The target is a CaiF/GrlA family transcriptional regulator from Salmonella enterica.

Target sequence: MDTSFRRRQPGAHVVPDILQEAPYRNLPLHMLVAWWVYRQTSPVSVREVSEAFHISARRAGDLLLYLMNSVSHVQCTRVWQAIPGGGRRRVWTVLR

Starting binder sequence: HNAAPSDGNPTPRERRMARMFARMIIDYGRKQGKSPAAIRAQVKAVLGDVFSPSLLDRTIDELQ

Backbone model:
């Protein structure tokens, strides 16, 4: 019963439907997150990554930090984005 | 050196981003034991709806 599903469902992650197609299969989750963030028209929050990939906010945040800090050729960075009402939220983008 | 018409004159940013993502896929594919042809096919399939085929081919050639 508990067969490995690493190849189809590595750990506790699910990817957006388009990223489940053949050319995206077998790519590690951090690459898929980087590619997905790059394709967004605006910077994204940890929550948006969490929702798109069906992973916890903690895991989404850890992946974004990993991309920013440890995958040096990926220029993933975080910035503050002003929101209506005067507050700010933390958002992420892939630069350059 | 001219790219395809849709790629006309890629910006430095476009070249850098294509190189960055192609490098990730190539490095991972090599670790997985994939052939160079299979890696090229995957790079073009994954990145091809954002970057032109000519830019991707040039980028892959430069990285291999």
């Amino acid at each position: 019963m508990d067969t490995s599903f690493r190849r189809r469902q590595p750990g506790a992650h699910v990817v957006p439907d388009i990223l489940q197609e053949a050319p995206y299969r077998n790519l590690p989750l951090h690459m898929l997150v980087a590619w997905w963030v790059y394709r967004q028209t605006s910077p994204v929050s940890v929550r948006e990554v969490s929702e798109a990939f069906h992973i916890s906010a903690r895991r989404a945040g850890d992946l974004l930090l990993y991309l920013m800090n440890s995958v040096s050729h990926v220029q993933c960075t975080r910035v503050w984005q002003a929101i209506p009402g005067g507050g700010r939220r933390r958002v992420w983008t892939v630069l350059r | 050196h001219n790219a395809a018409p849709s790629d006309g004159n890629p910006t430095p940013r476009e070249r850098r981003m294509a190189r960055m993502f192609a490098r990730m896929i190539i490095d991972y594919g090599r670790k997985q034991g994939k052939s160079p042809a299979a890696i090229r096919a995957q790079v073009k399939a994954v990145l091809g709806d954002v970057f032109s085929p000519s830019l991707l081919d040039r980028t892959i050639d430069e990285l291999q």

Every structure and every effect on binding described here is a computer prediction, and none has been measured.

The first mutant carries V46F, in the binder's second helix, where the valine rests against target P23, Y24 and W35. The calculation strongly disfavors it, and the binder can no longer be placed with confidence. A space enclosed by three rings probably suits a compact valine and leaves too little room for a phenyl group.

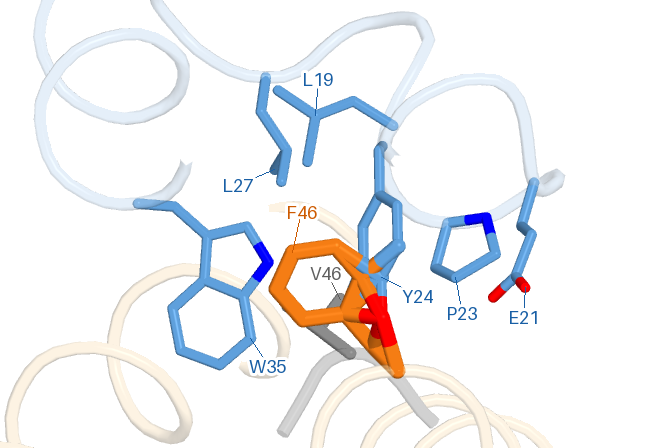
V46F near target P23, Y24 and W35, with the old side chain in gray, the new one in orange and target residues in blue. Each close-up shows one of several predicted models, with close polar atoms joined by dashes; some don't hold up in repeat predictions, and the text doesn't count them.

The edit A45W changes the neighboring binder residue, an alanine whose methyl group touches target P23. This mutant is also heavily disfavored, with no reliable model of the complex. The helix may pass so close to the proline that an indole cannot fit between them.

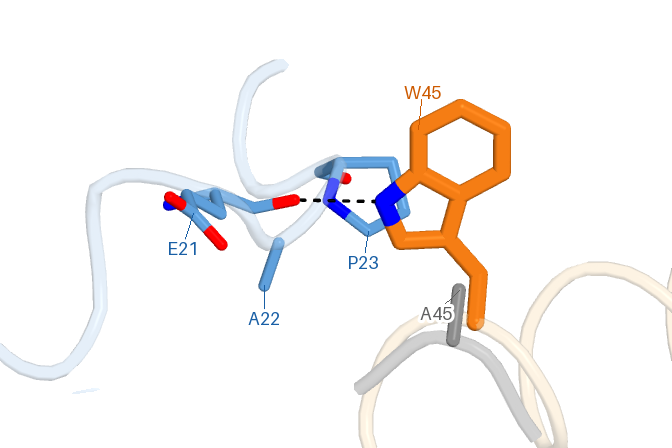
A45W beside target E21, A22 and P23.

F21L and V46E are made together. F21, in the binder's first helix, lies against target A34, W35 and Y38, while V46 contacts target P23, Y24 and W35. The pair is disfavored by a wide margin and leaves the binding mode uncertain. Shrinking an aromatic side chain and placing a charge among nonpolar rings could each be costly, and this mutant cannot separate the two.

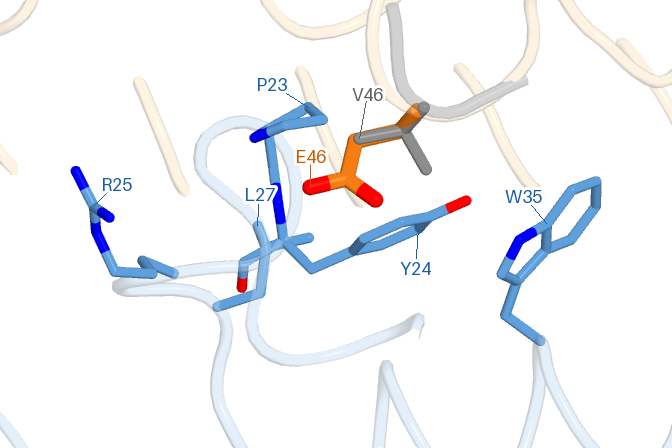
V46E, overlaid on the earlier design's pose, with target P23, Y24 and W35.

F21H alone replaces the binder phenylalanine that meets target A34, W35 and Y38. The calculation strongly disfavors the histidine and finds no dependable arrangement of the two chains. An imidazole is still a flat ring, but it is smaller and more polar, so the patch seems to need hydrophobic surface as well as ring shape.

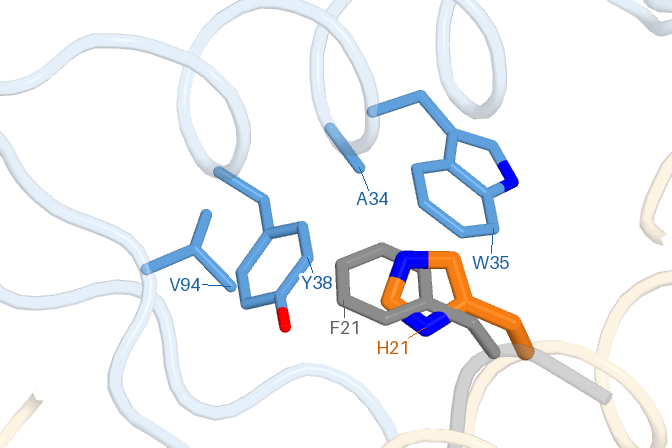
F21H among target A34, W35, Y38 and V94.

Near the start of the first helix, R13E reverses the charge of a binder arginine that lies against target R96. This mutant is strongly favored by the calculation and becomes the current lead. The glutamate touches the same target arginine. No salt bridge is seen, but replacing two adjacent positive charges with an opposite pair is a plausible source of the predicted gain.

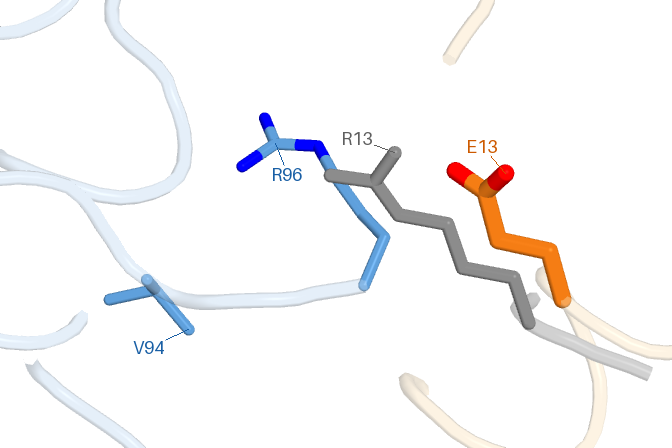
R13E next to target V94 and R96.

With E13 carried forward, A41S adds a hydroxyl to a second-helix alanine of the binder that has no lasting contact with the target. The mutant is sharply disfavored relative to the current lead, and its placement becomes unreliable. The contacts do not explain so large an effect.

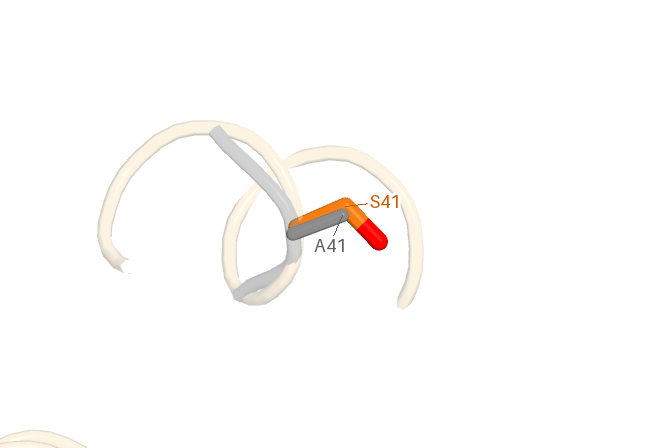
A41S, overlaid on the earlier design's pose, with no target residue near enough to show.

Y28N alters the binder's first helix at a tyrosine that covers target P28 and M31 in the current lead. The calculation disfavors it heavily and yields no trustworthy complex. Asparagine is short and polar, and it probably cannot replace the broad face that a ring offers to proline and methionine.

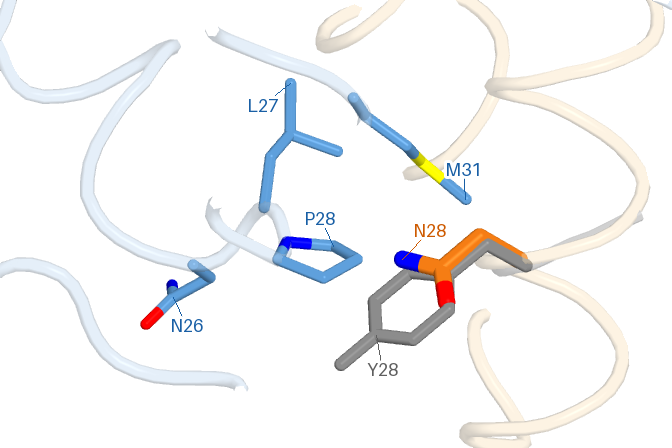
Y28N, overlaid on the earlier design's pose, near target N26, L27, P28 and M31.

In the loop after the binder's second helix, F51L replaces a phenylalanine that leans on target W35 and Y38. This edit is strongly disfavored as well, with the binder's position left unresolved. Leucine keeps the hydrophobic character, which suggests that the reach or flatness of the ring matters against these two aromatic residues.

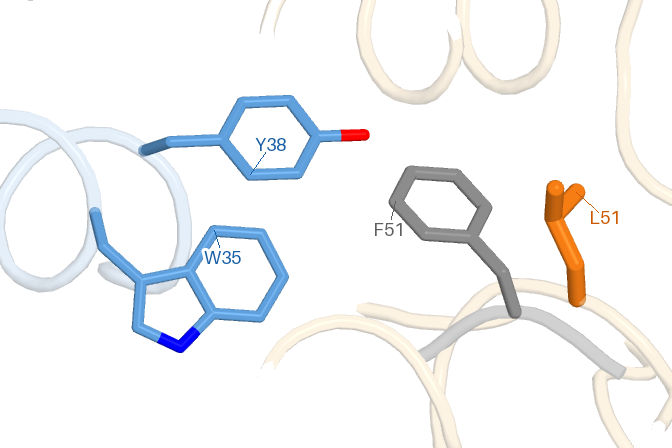
F51L, overlaid on the earlier design's pose, beside target W35 and Y38.

A38S changes another alanine in the binder's second helix that makes no persistent target contact. The calculation is essentially indifferent to it, and the current lead is retained. The serine also stays clear of the target, as might be expected of a small change away from the interface.

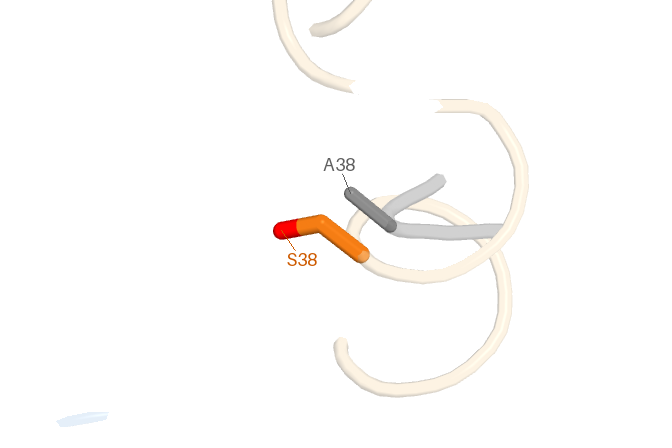
A38S, with no target residue close enough to appear.

The edit V50Y enlarges a binder loop residue that sits against target W35 and R39. The mutant is disfavored by a large margin, and no convincing binding mode emerges. Although tyrosine can in principle stack on either neighbor, the space here may admit only a short side chain.

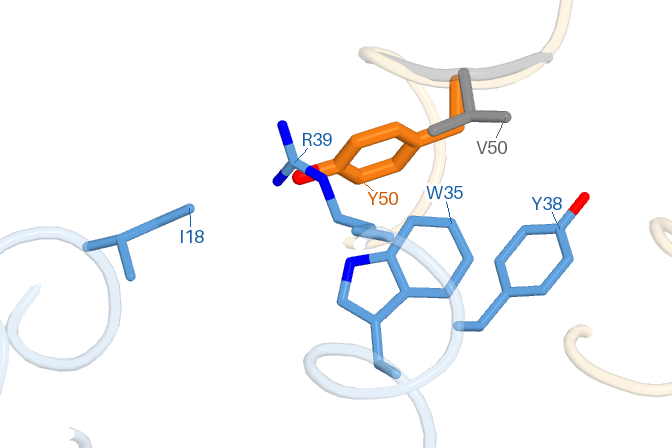
V50Y, overlaid on the earlier design's pose, with target W35, Y38 and R39.

The next mutant combines K34Y with V50R. K34, in the loop between the binder's first two helices, only grazes target N26, whereas V50 contacts target W35 and R39. The calculation strongly disfavors the combination and cannot settle on a complex. An arginine at 50 would bring both bulk and a like charge up to target R39, making it a reasonable suspect, though neither edit is tested separately here.

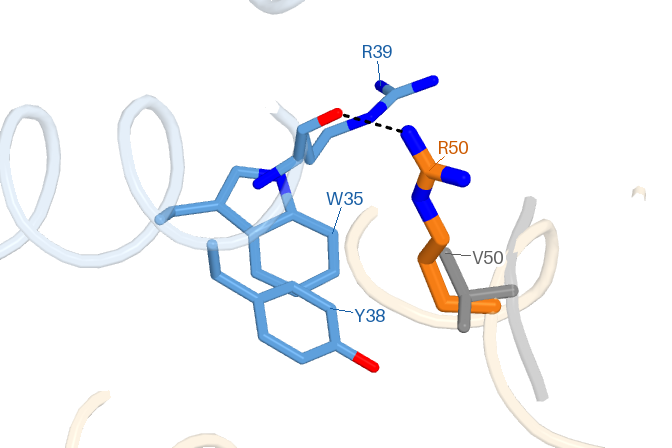
V50R near target W35, Y38 and R39.

Y28W is paired with A41S, changing the binder tyrosine that covers target P28 and M31 and the alanine that has no stable target contact. This mutant is favored by the calculation, and both edits pass into the current lead. W28 keeps the tyrosine's contacts and adds a hydrogen bond to the backbone of target N26, while binder Q42 gains one to the backbone of target R25. S41 remains away from the target. Since A41S alone was strongly disfavored, the larger ring and its NH donor are the likelier source of the gain, but Y28W is not tested by itself.

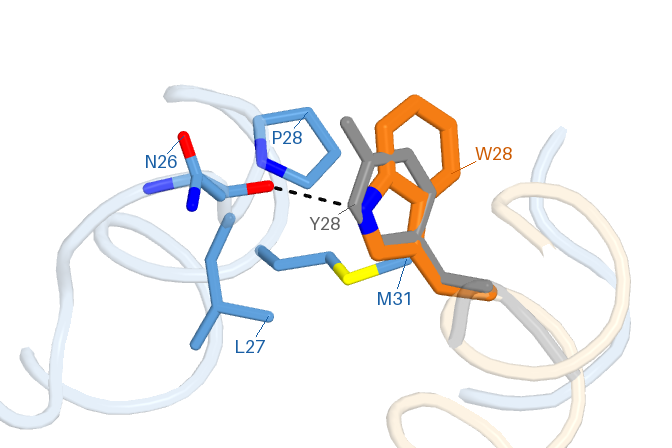
Y28W with target N26, L27, P28 and M31.

E13L and R16S remove two charges from the binder's first helix, where E13 lies against target R96 and R16 only brushes it. The pair is strongly disfavored. L13 still touches R96, but S16 has no regular target contact. Binder M17 loses R96, and binder Q42 loses both its contact with target L27 and its hydrogen bond to target R25, although binder I25 now reaches target M31. Loss of the negative charge would fit the earlier result at position 13, but R16S may also contribute.

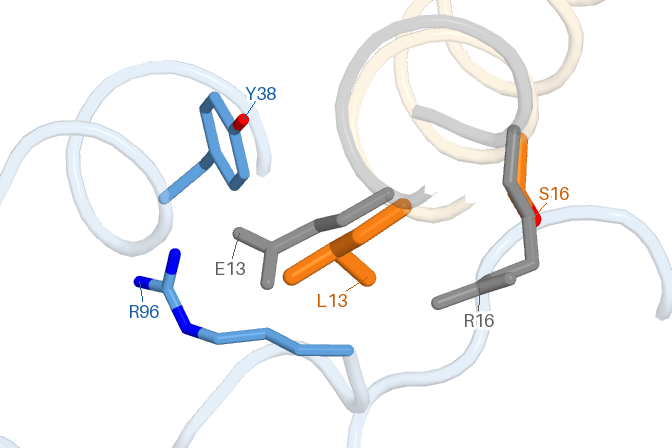
E13L and R16S near target Y38 and R96.

M20F and F51L come next, replacing the first-helix methionine that meets target H73 and V74 and the loop phenylalanine on target W35 and Y38. The calculation disfavors this mutant, though by less than it did F51L alone in an earlier lead. The binder adopts a different pose, with F20 against target A34, W35, Y38 and R96 and with L51 off the target. The new ring occupies much of the patch that binder F21 holds in the current lead, so it may support an alternative, less favorable arrangement.

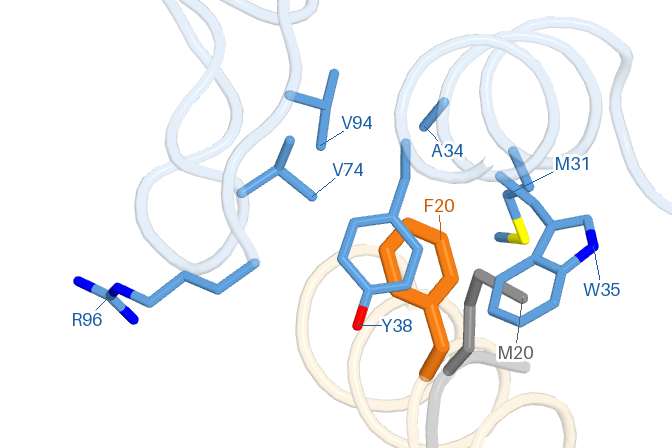
M20F, with the old binder overlaid on the new pose, among target A34, W35, Y38 and R96.

W28Y is combined with L47F. In the current lead, binder W28 covers target P28 and M31 and hydrogen-bonds to the backbone of target N26, while L47, in the second helix, touches target W35. The mutant is heavily disfavored by the calculation. Both new rings keep the nonpolar contacts, but the bond to N26 disappears, and binder Q42 loses its bonds to the backbone of target P23 and R25 and its contact with target L27. A new bond from binder R16 to the backbone of target R96 and a contact between binder V46 and target L27 evidently do not compensate. The mutant restores Y28 alongside S41, a pairing already disfavored, so L47F need not be responsible.

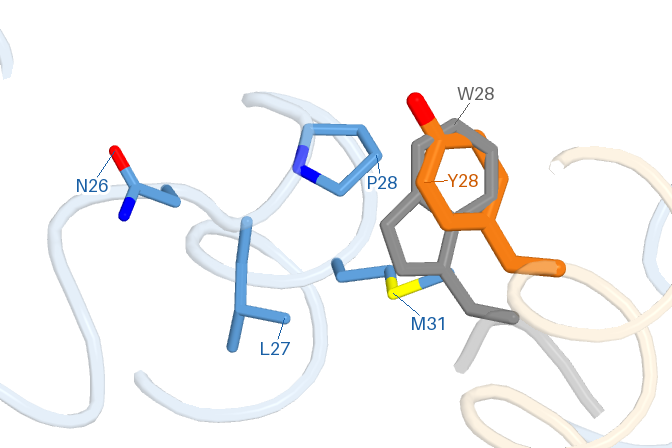
W28Y beside target N26, L27, P28 and M31.

F21L is now made alone, at the binder ring that rests on target A34, W35 and Y38. The calculation strongly disfavors it, and the complex is no longer predicted with confidence. Together with F21H, this suggests that neither a smaller polar ring nor an aliphatic side chain can stand in for phenylalanine.

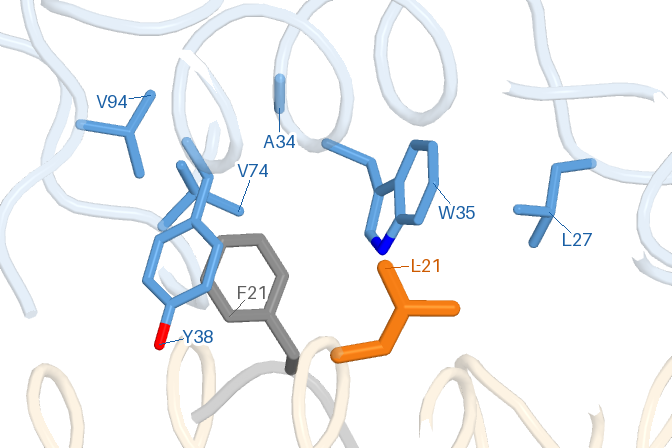
F21L among target A34, W35, Y38, V74 and V94.

D27L and V46I change one residue in each of the binder's first two helices. D27 hydrogen-bonds to target H73, and V46 nestles against target P23, Y24 and W35. Together the edits are disfavored by a wide margin, leaving no credible placement of the binder. Leucine cannot make the hydrogen bond, and even one extra carbon might crowd position 46. Either could account for the result.

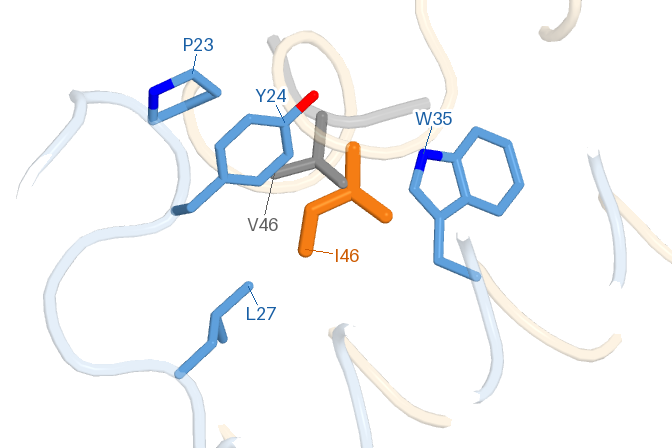
V46I, overlaid on the earlier design's pose, with target P23, Y24, L27 and W35.

K34Y returns as a single edit, replacing the binder loop lysine that makes only glancing contact with target N26. It is favored by the calculation, and the mutant becomes the current lead. The tyrosine likewise only skims N26. Elsewhere, binder F21 gains target V94, binder M20 loses target V74, and binder Q42 gives up its bond to the backbone of target R25. These shifts do not clearly explain the gain. The result does point to V50R as the trouble in the earlier pair, although the lead has changed since then.

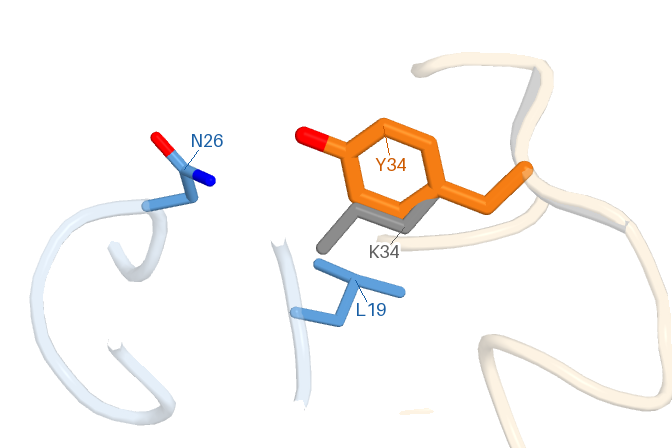
K34Y, with the old binder overlaid on the new pose, near target L19 and N26.

R16A and L47A shorten two binder side chains, the arginine that lightly touches target R96 and the leucine that rests on target W35. The calculation strongly disfavors this mutant and gives no dependable structure for the complex. Uncovering part of W35 is a plausible cause, but both mutants that remove R16 are disfavored, so a role for the arginine cannot be excluded.

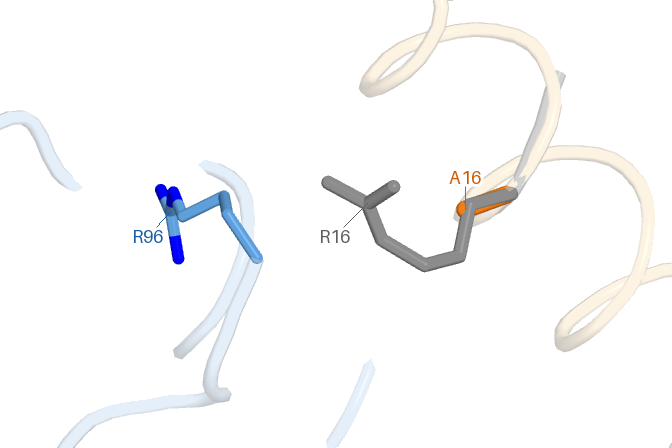
R16A, overlaid on the earlier design's pose, next to target R96.

The best design overall carries R13E, Y28W, K34Y and A41S. The calculation strongly favors it over the starting binder and predicts its interface with confidence.

Final binder sequence: HNAAPSDGNPTPEERRMARMFARMIIDWGRKQGYSPAAIRSQVKAVLGDVFSPSLLDRTIDELQ

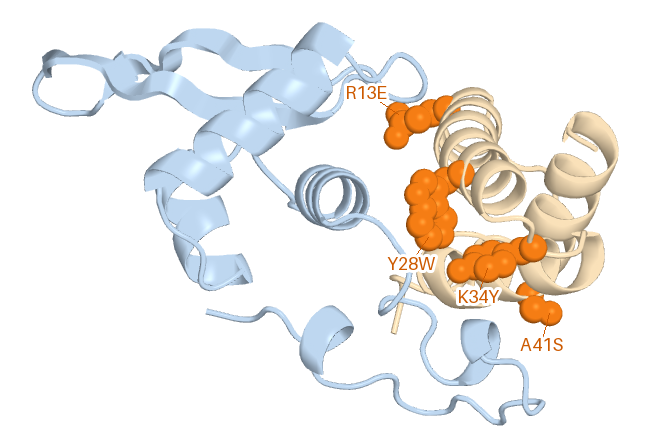
The final complex, with the target in pale blue, the binder in pale orange and the side chains that differ from the start as orange spheres.

For this target, the predictions favor a closely fitted hydrophobic surface around target W35 and Y38. Binder F21 and F51 supply aromatic rings, and the smaller replacements tried are disfavored. Binder V46, L47 and V50 complete the cover over W35, with compact nonpolar residues preferred at 46 and 50 and a small one at 45, against target P23. Binder position 28 calls for a large aromatic side chain over target P28 and M31, with tryptophan in the best design. Binder M17, M20 and M24 extend the nonpolar surface toward target Y38, H73 and M31, although none is tested alone.

At the edges, the predictions favor glutamate at binder position 13, beside target R96, and tyrosine over lysine at 34. The best design also keeps hydrogen bonds from binder D27 to target H73 and from binder Q42 to the backbone of target P23, along with a salt bridge from binder D49 to target R39, whose individual contributions are unknown. The changes to avoid are bulky side chains at binder positions 45, 46 and 50, smaller or more polar ones at 21, 28 and 51, a positive charge at 13, and probably any charge at 46 or a positive one at 50.